The target is a C2H2-type domain-containing protein from Nitrosopumilus, and the sequence used here may be just one domain of it.

Target sequence: MKNKISQVLIQTKFKKIAGVLAHFSLDHSSVEPESFCALGVLYHNTGKMSSKNNWEELDVRGDFKMLHENYGITREQYRKLYNCPACDKSEFGLNEFLIHLNDFHDPKTRLEGVIPFTFKEIGQILEKEGL

Starting binder, a 94-residue miniprotein: QYNRAALSVRRGGRTYTFPPVIRPGVTAEEIRARRRALKAKYKAKDLVELILALAARPEEARAFGVLVSRGSPEEARREAEREGYFFAISIQDD

Predicted starting complex, target first:
């Protein structure tokens, strides 16, 4: 049974980071990343990102395959145009929407009128879209 | 093309960010081939080791198309795109 991407983000305990997929801390001798963006959490949750080489081989063209195979995302859901509920940005495909909600709505943006989101809030937005 | 290998690494009070750099006219496979060649040159087994090796040798890195910058990740990305580098590394102290 496949979890929805919304539920993965609602339930994750990982620390959120903007601007990159994954963050490694070598001070902790970690083989695995310590924090992720939203899309990074979804890749990590597949159980297929066990080495640093897996992360470096990623390609934007592979986002649909990952979402489809691991979360049941249909082509229709992937290509649908989503609108941000908190700002004037609109017409995102699904992978762009995940990046926007994570990066543009991050505490570090400090942009006037921007409402930051946690992973839980991003997941709730996706849940309302049936994702 | 957006470079998916956007990663960051923390060691010893420093954060090294490898932001996505867009190079018009260069394919994702050409970027990966350049990355593999650099890994071979520096005997790095993965991207994390490569980032650290290049950051330690900024002048040499620039000769091979890698900008090493003390600016923010966004500043490094913009400079690399403007100046025609294949990659950027941003180094920020805690």
């Amino acid at each position: 049974m496949k979890n929805k991407i919304s539920q993965v983000l609602i339930q994750t305990k990982f620390k959120k980071i903007a601007g990159v997929l994954a963050h490694f801390s070598l001070d902790h001798s970690s083989v695995e990343p310590e924090s992720f963006c939203a899309l990074g959490v979804l890749y990590h949750n597949t159980g297929k990102m066990s080495s640093k080489n897996n992360w470096e081989e990623l390609d934007v063209r592979g986002d649909f395959k990952m979402l489809h195979e691991n979360y049941g995302i249909t082509r229709e859901q992937y290509r649908k145009l989503y609108n941000c509920p908190a700002c004037d940005k609109s017409e995102f495909g699904l992978n762009e929407f995940l990046i926007h909600l994570n990066d543009f709505h991050d505490p570090k943006t400090r942009l006037e009128g921007v409402i930051p989101f946690t992973f839980k809030e991003i997941g709730q937005i996706l849940e309302k879209e049936g994702l | 093309q957006y470079n998916r290998a956007a990663l960051s690494v923390r060691r010893g009070g420093r954060t090294y960010t490898f932001p996505p750099v867009i190079r018009p006219g260069v394919t994702a496979e050409e970027i990966r081939a350049r990355r593999r060649a650099l890994k071979a040159k520096y005997k790095a087994k993965d991207l994390v080791e490569l980032i650290l090796a290049l950051a330690a040798r900024p002048e040499e890195a620039r000769a091979f198309g890698v900008l090493v910058s003390r600016g923010s990740p966004e500043e490094a990305r913009r400079e690399a795109e403007r100046e025609g580098y294949f990659f950027a590394i941003s180094i920020q102290d805690d």

The site has two parts. The binder's first strand pairs with the target strand running from A22 to S25, while two binder helices approach target K52, W55 and E56. All structures and effects on binding described here are inferred by computation, not observed. Each trial mutates the binder and is compared with the working design, the best so far.

What happens with A6W and R11E? Binder A6 rests on target V20 and shares a backbone hydrogen bond with L21, while R11 lies against target L26. The variant ranks worse and docks differently. W6 touches target I17, V20 and H23 and pairs with A22 and F24, and E11 loses contact. The bulky ring may force the strands out of their original alignment.

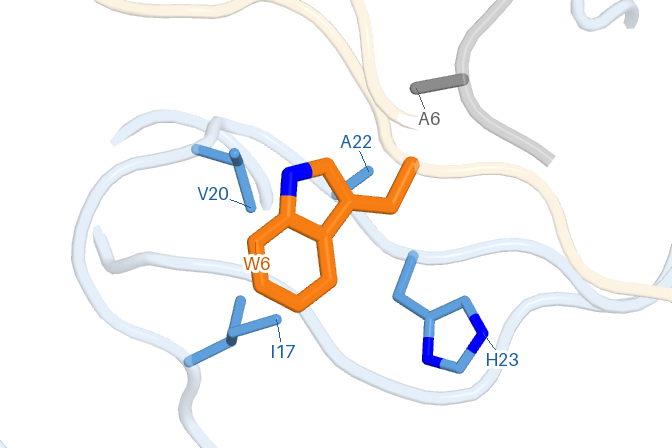
A6W with target I17, V20, A22 and H23, the old binder laid onto the new pose; the old side chain is gray, the new one orange and the target's residues blue. Only one of the repeated predictions is pictured each time, with dashes for its possible hydrogen bonds; the text follows the consensus of the predictions, so the two can differ.

How do T15A and V48A fare? Binder T15 grazes target H23, and V48 nestles against target F24, L26 and K52. The pair is expected to hurt. A15 touches nothing steadily and A48 keeps only L26, so alanine is probably too small to cover this largely hydrophobic patch.

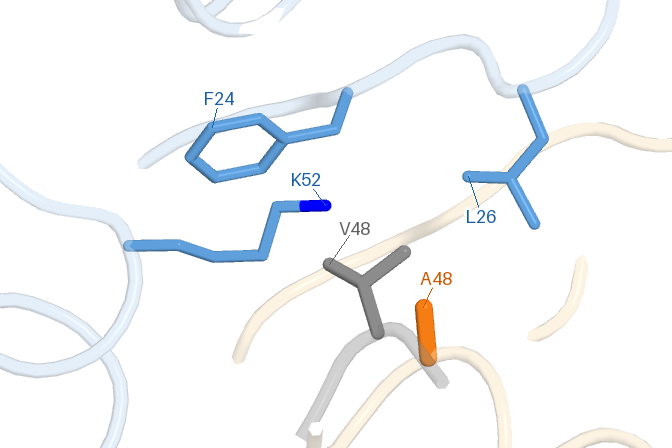
V48A with target F24, L26 and K52.

What about R35E with L52Y? Binder R35 hydrogen-bonds to the backbone of target E56, and L52 brushes target L26. This design is less likely to bind, by the model. Neither new side chain holds a contact, and the acidic surface around target E56 plausibly repels a glutamate.

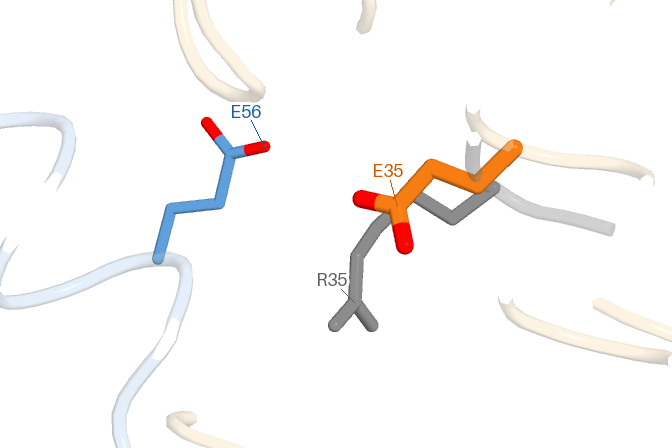
R35E with target E56.

Where do A5Q and R32I lead? Binder A5 skims target W55, and R32 forms a salt bridge with target D59, though near the like charge of R61. Together they are predicted to weaken binding. Q5 hydrogen-bonds to the backbone of target L58, while I32 loses contact. The missing salt bridge may matter, but other contacts appear and the cause is uncertain.

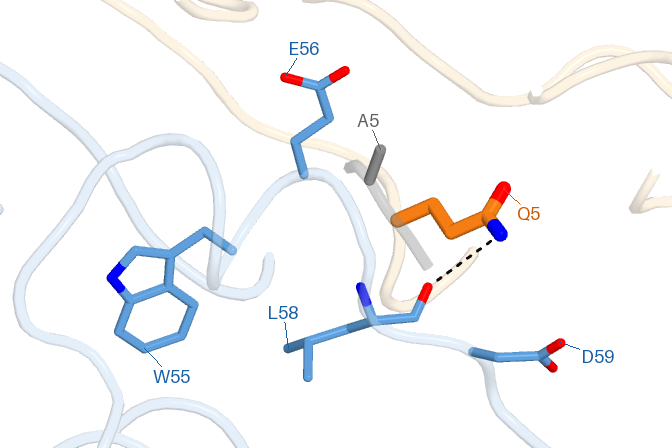
A5Q with target W55, E56, L58 and D59.

What do S8Y and D46E do? Binder S8 pairs with the backbone of target A22 and F24, touches V20 and hydrogen-bonds to H23, while D46 leans on target K52. The result ranks far worse, and the model cannot place the binder reliably. Tyrosine may crowd the paired strands, although D46E could also contribute.

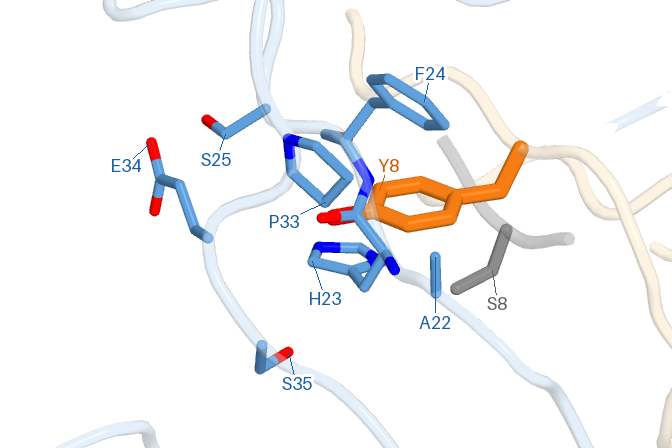
S8Y with target A22, H23, F24, S25, P33, E34 and S35, the variant laid onto the earlier design's pose.

How does S8N compare, joined by K39Y and K45S? Besides the strand contacts of binder S8, this involves the salt bridge from K39 to target E56 and the faint touch of K45 on target N53. The variant is far less likely to bind, by the model, and has no dependable docking. Position 8 may need serine's compact hydroxyl, but removing two lysines could matter too.

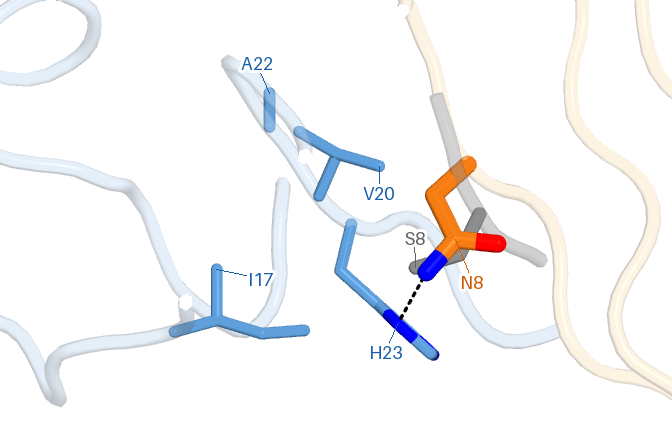
S8N with target I17, V20, A22 and H23.

What comes of Q1F, P20S and R35K? Binder Q1 has no lasting contact, P20 grazes target G19, and R35 bonds to the backbone of target E56. The ranking is about the same. F1 settles against target V60, N95 and I99, S20 touches nothing, and K35, also a long hydrogen-bond donor, keeps the E56 bond. Added contact need not bring a predicted gain.

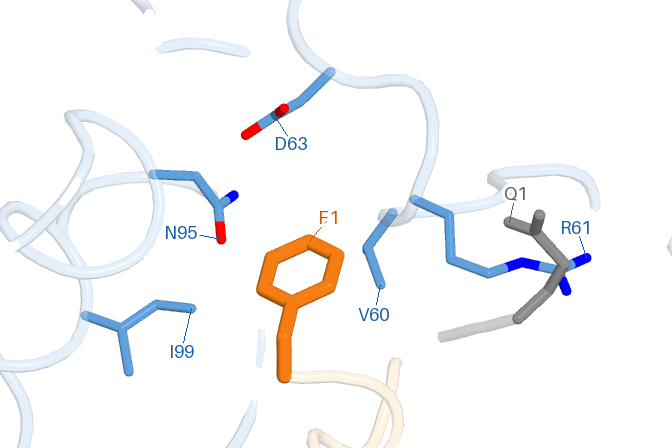
Q1F with target V60, R61, D63, N95 and I99, the old binder laid onto the new pose.

What if the mutations are A6P and R11S? Binder A6 again starts against target V20 and L21, and R11 against L26. This pair is predicted to strengthen binding and enters the working design. P6 makes a backbone hydrogen bond with target A22, and S11 still touches L26. Binder A5 now pairs with target G19 and Y2 reaches target H100, although R32 and R35 lose their bonds to the target. Proline may stiffen the approach to the strand, but its effect cannot be separated from serine's.

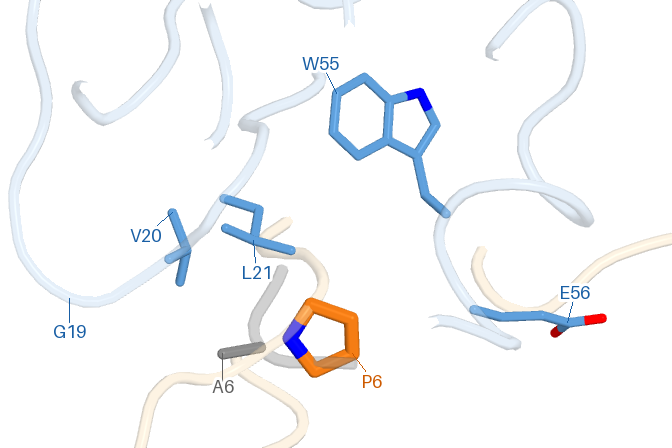
A6P with target G19, V20, L21, W55 and E56.

How do Q1M and K39R play out? Binder Q1 is free of the target, while K39 now hydrogen-bonds to target N53 as well as bridging to E56. The design ranks worse. M1 stays free, and R39 keeps both bonds and lies against E56, so the local contacts explain little. Binder Y2 loses target H100, which may be the cost.

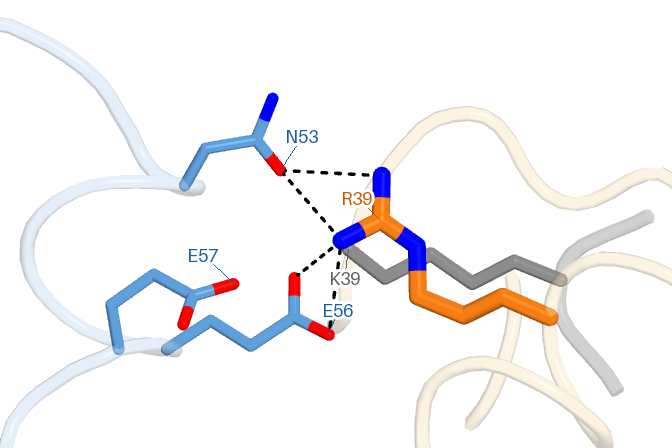
K39R with target N53, E56 and E57.

What does V48A do in this setting, alongside I91V? Binder V48 touches target L26 and K52, and I91 has no steady partner. The mutations are expected to hurt. A48 keeps only K52, V91 makes no contact, and binder Y2 again leaves target H100. Both trials with V48A suggest that valine's bulk is useful, though neither isolates it.

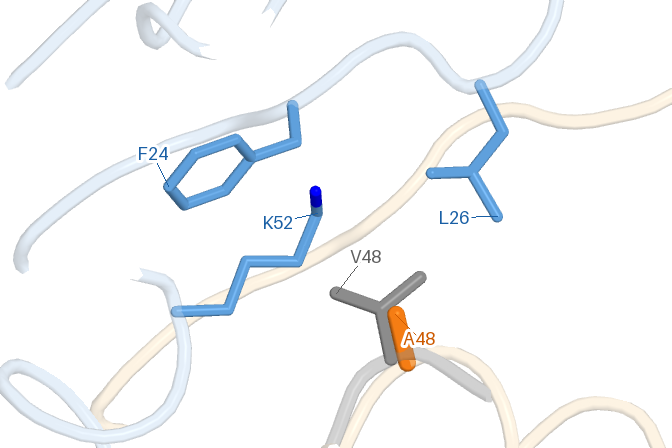
V48A with target F24, L26 and K52.

What follows from Q1N, R4W and D46E? Binder Q1 makes no steady contact, R4 lies on target L21 and V60 and forms a salt bridge with D63, and D46 meets target K52. Predicted binding is far weaker, with no trustworthy placement. Tryptophan cannot supply arginine's charge, a plausible cause, but D46E has now appeared in two such collapses.

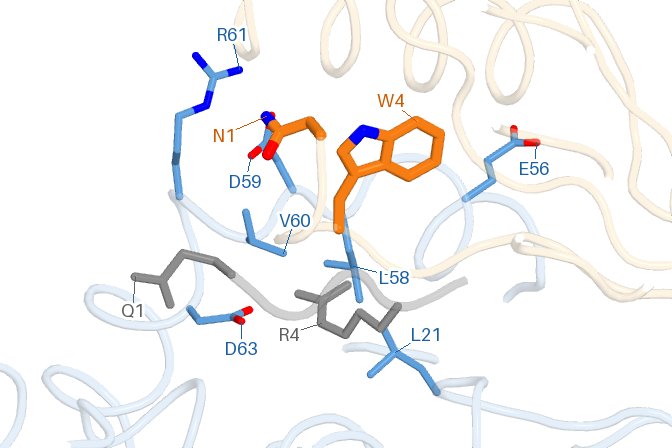
R4W and Q1N with target L21, E56, L58, D59, V60, R61 and D63, the variant laid onto the earlier design's pose.

Do A5G and I22L change the prediction? Binder A5 shares backbone hydrogen bonds with target G19 and L21, and I22 has no regular partner. The variant ranks worse. G5 keeps those bonds and L22 touches nothing, while binder K39 loses its bond to target N53. These small differences offer no clear explanation.

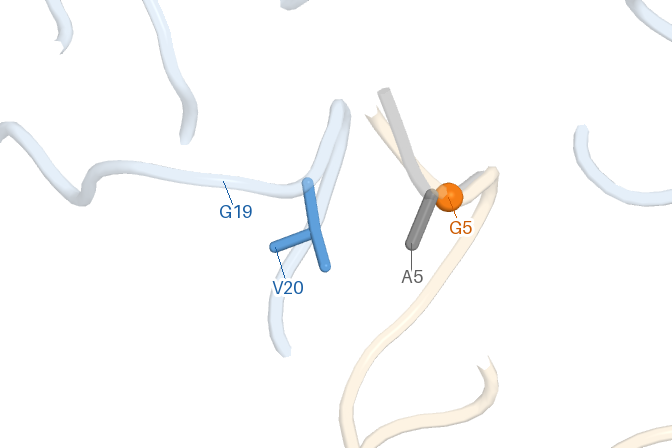
A5G with target G19 and V20.

And A5G with P19L and P20Q? Binder A5 has the same backbone bonds, and neither proline touches the target steadily. This combination is more likely to bind, by the model, and becomes the working design. G5 retains its bonds, L19 brushes target G19 and Q20 brushes V60. Binder R4 gains a bond to the backbone of target V60, and S8 another to H23. Since A5G appears with both outcomes, its companions seem decisive; removing the prolines may let the binder's second strand settle.

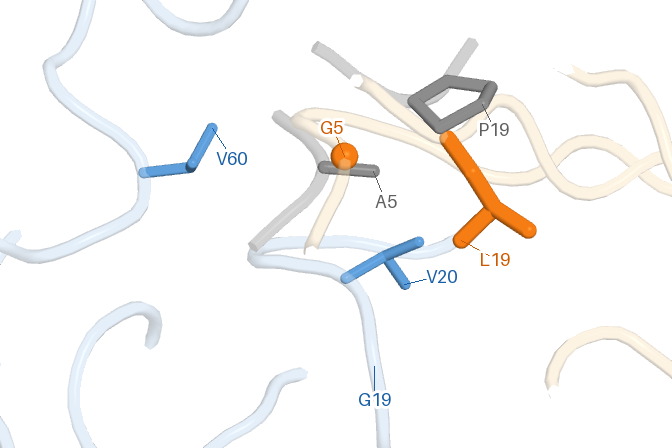
A5G and P19L with target G19, V20 and V60.

What is the effect of R36N, D46Y and S72Y? Binder R36 forms a salt bridge with target E57, D46 rests on target K52, and S72 makes no contact. Predicted binding is essentially unchanged. N36 only skims target E57, Y46 meets N53, and Y72 grazes R110. Binder R32 takes up a salt bridge with E57, perhaps compensating. These mutations are not kept.

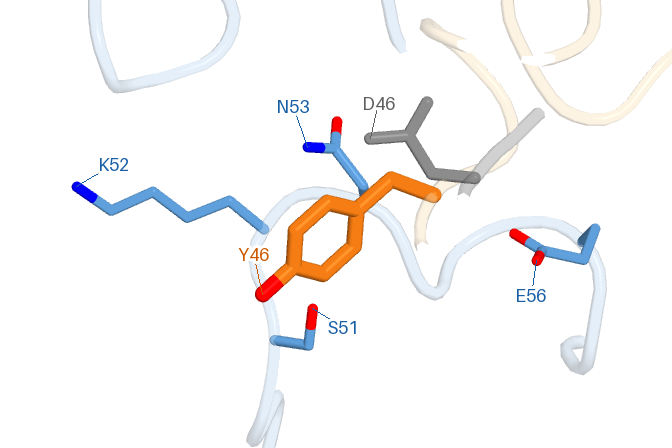
D46Y with target S51, K52, N53 and E56.

Where do F18L and R35L leave the design? Binder F18 lightly touches target V20. R35 now lies along target E56, bonds to its backbone and bridges to E57. The pair ranks better and joins the working design. L18 still brushes V20 and L35 rests on E56, while binder L47 gains target W55 and Y2 gains target D103 and F104. Leucine at 35 may supply enough nonpolar contact to make the charge dispensable, though F18L could share the credit.

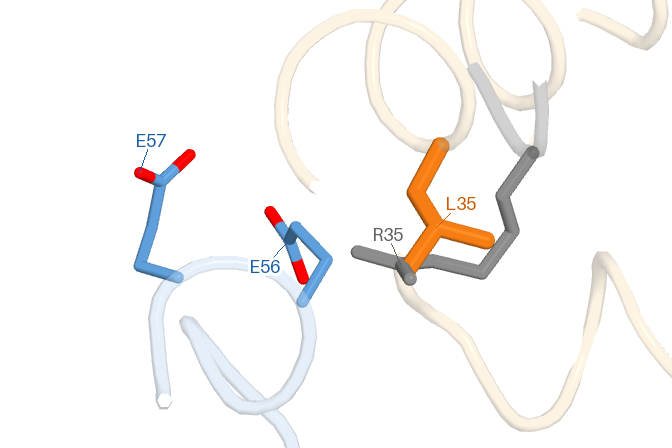
R35L with target E56 and E57.

What about N3D, R10Y and R36Y? Binder N3 grazes target G19 and D103. R10 pairs with the backbone of target F24 and L26, touches S25 and bridges to D27, and R36 bridges to target E57. They are expected to hurt greatly. The binder shifts, D3 and Y36 lose contact, and Y2 leaves target I99 and H100. Y10 keeps the backbone pairing and touches D27 without a salt bridge. Removing two positive charges and adding a negative one probably suits this acidic surface poorly.

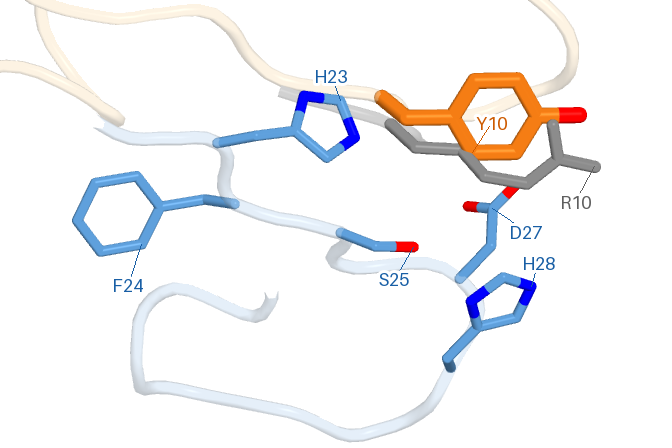
R10Y with target H23, F24, S25, D27 and H28.

How do Q1F, S11L and L35N turn out? Binder Q1 now hydrogen-bonds to target R61, S11 touches L26, and L35 touches E56. The variant ranks far worse. F1 moves to target E96, L11 and N35 keep their partners, and binder G13 loses its backbone bond to target D27. Leucine may disturb the turn after position 11, or asparagine may cover E56 less well, but the contacts hardly account for so large a drop.

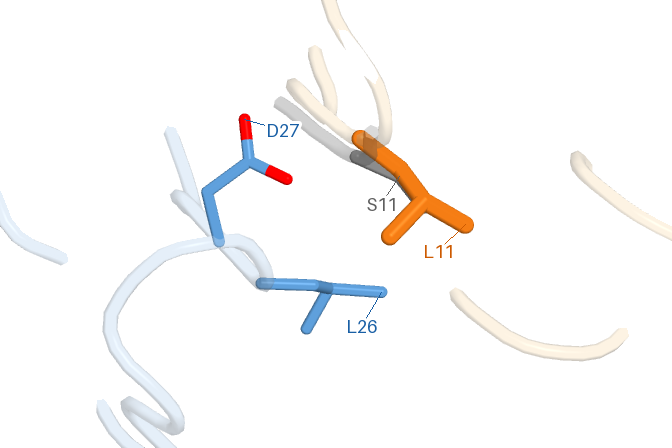
S11L with target L26 and D27.

What happens with V9T, R36Y and K45L? Binder V9 sits against target L26, R36 bridges to E57, and K45 skims N53. The design is much less likely to bind, by the model. T9 turns to target F24 and bonds to its backbone, Y36 hydrogen-bonds to E57, and L45 loses contact. Binder R4 also loses a salt bridge to target D103. A polar group may be unwelcome at position 9, though R36Y also belongs to an earlier steep decline.

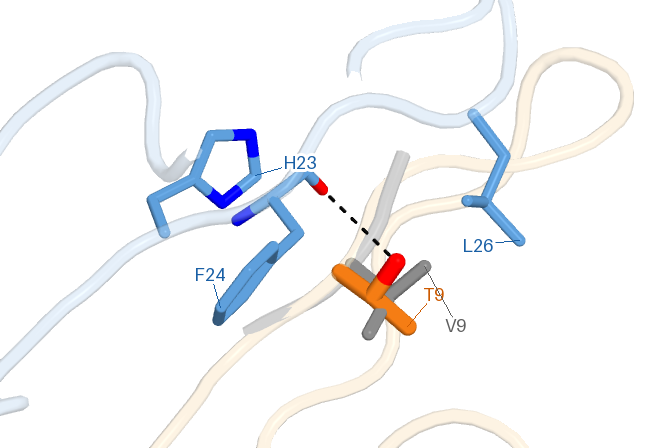
V9T with target H23, F24 and L26.

What do V9K and I22D bring? Binder V9 starts on target L26, and I22 just reaches target R61. They are predicted to weaken binding sharply, leaving no reliable docking. Lysine would put a charge against a hydrophobic surface, consistent with position 9 preferring a nonpolar side chain, although aspartate at 22 might also unsettle the binder.

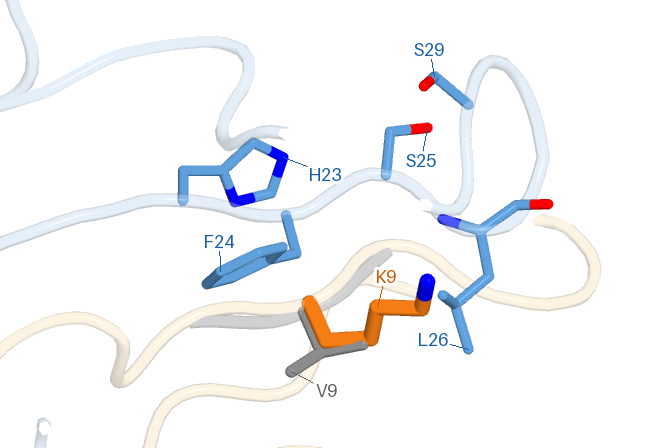
V9K with target H23, F24, S25, L26 and S29, the variant laid onto the earlier design's pose.

The best design overall carries A5G, A6P, R11S, F18L, P19L, P20Q and R35L. It ranks far better than the start, and its interface is predicted with confidence.

Final sequence: QYNRGPLSVRSGGRTYTLLQVIRPGVTAEEIRARLRALKAKYKAKDLVELILALAARPEEARAFGVLVSRGSPEEARREAEREGYFFAISIQDD

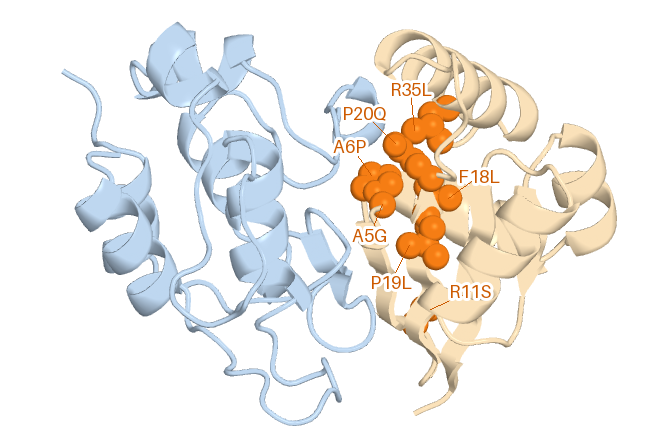
The whole final complex, with the target pale blue, the binder pale orange and the side chains that differ from the start as orange spheres.

So what does this target want? The predictions favor a binder whose backbone, from G5 to R10, pairs along target G19 to L26. Within that stretch they favor proline at 6, a small serine at 8 bonding to target H23, and arginine at 10 facing target D27. Nonpolar binder L7, V9, L47 and V48 cover the patch formed by target F24, L26 and W55.

Around this core, binder Y2 lies against target I99, H100 and F104, and R4 reaches target V60 and D103. At target E56 and E57, the predictions favor leucine at binder position 35 with positive charge nearby, supplied by K39 and R36, though R36 can give way to asparagine.

They disfavor bulk at binder positions 6 and 8, polar or charged side chains at 9, alanine at 48, glutamate at 35 or 46, and aromatic replacements for R4, R10 or R36. Because every trial combines mutations, each of these preferences remains an inference.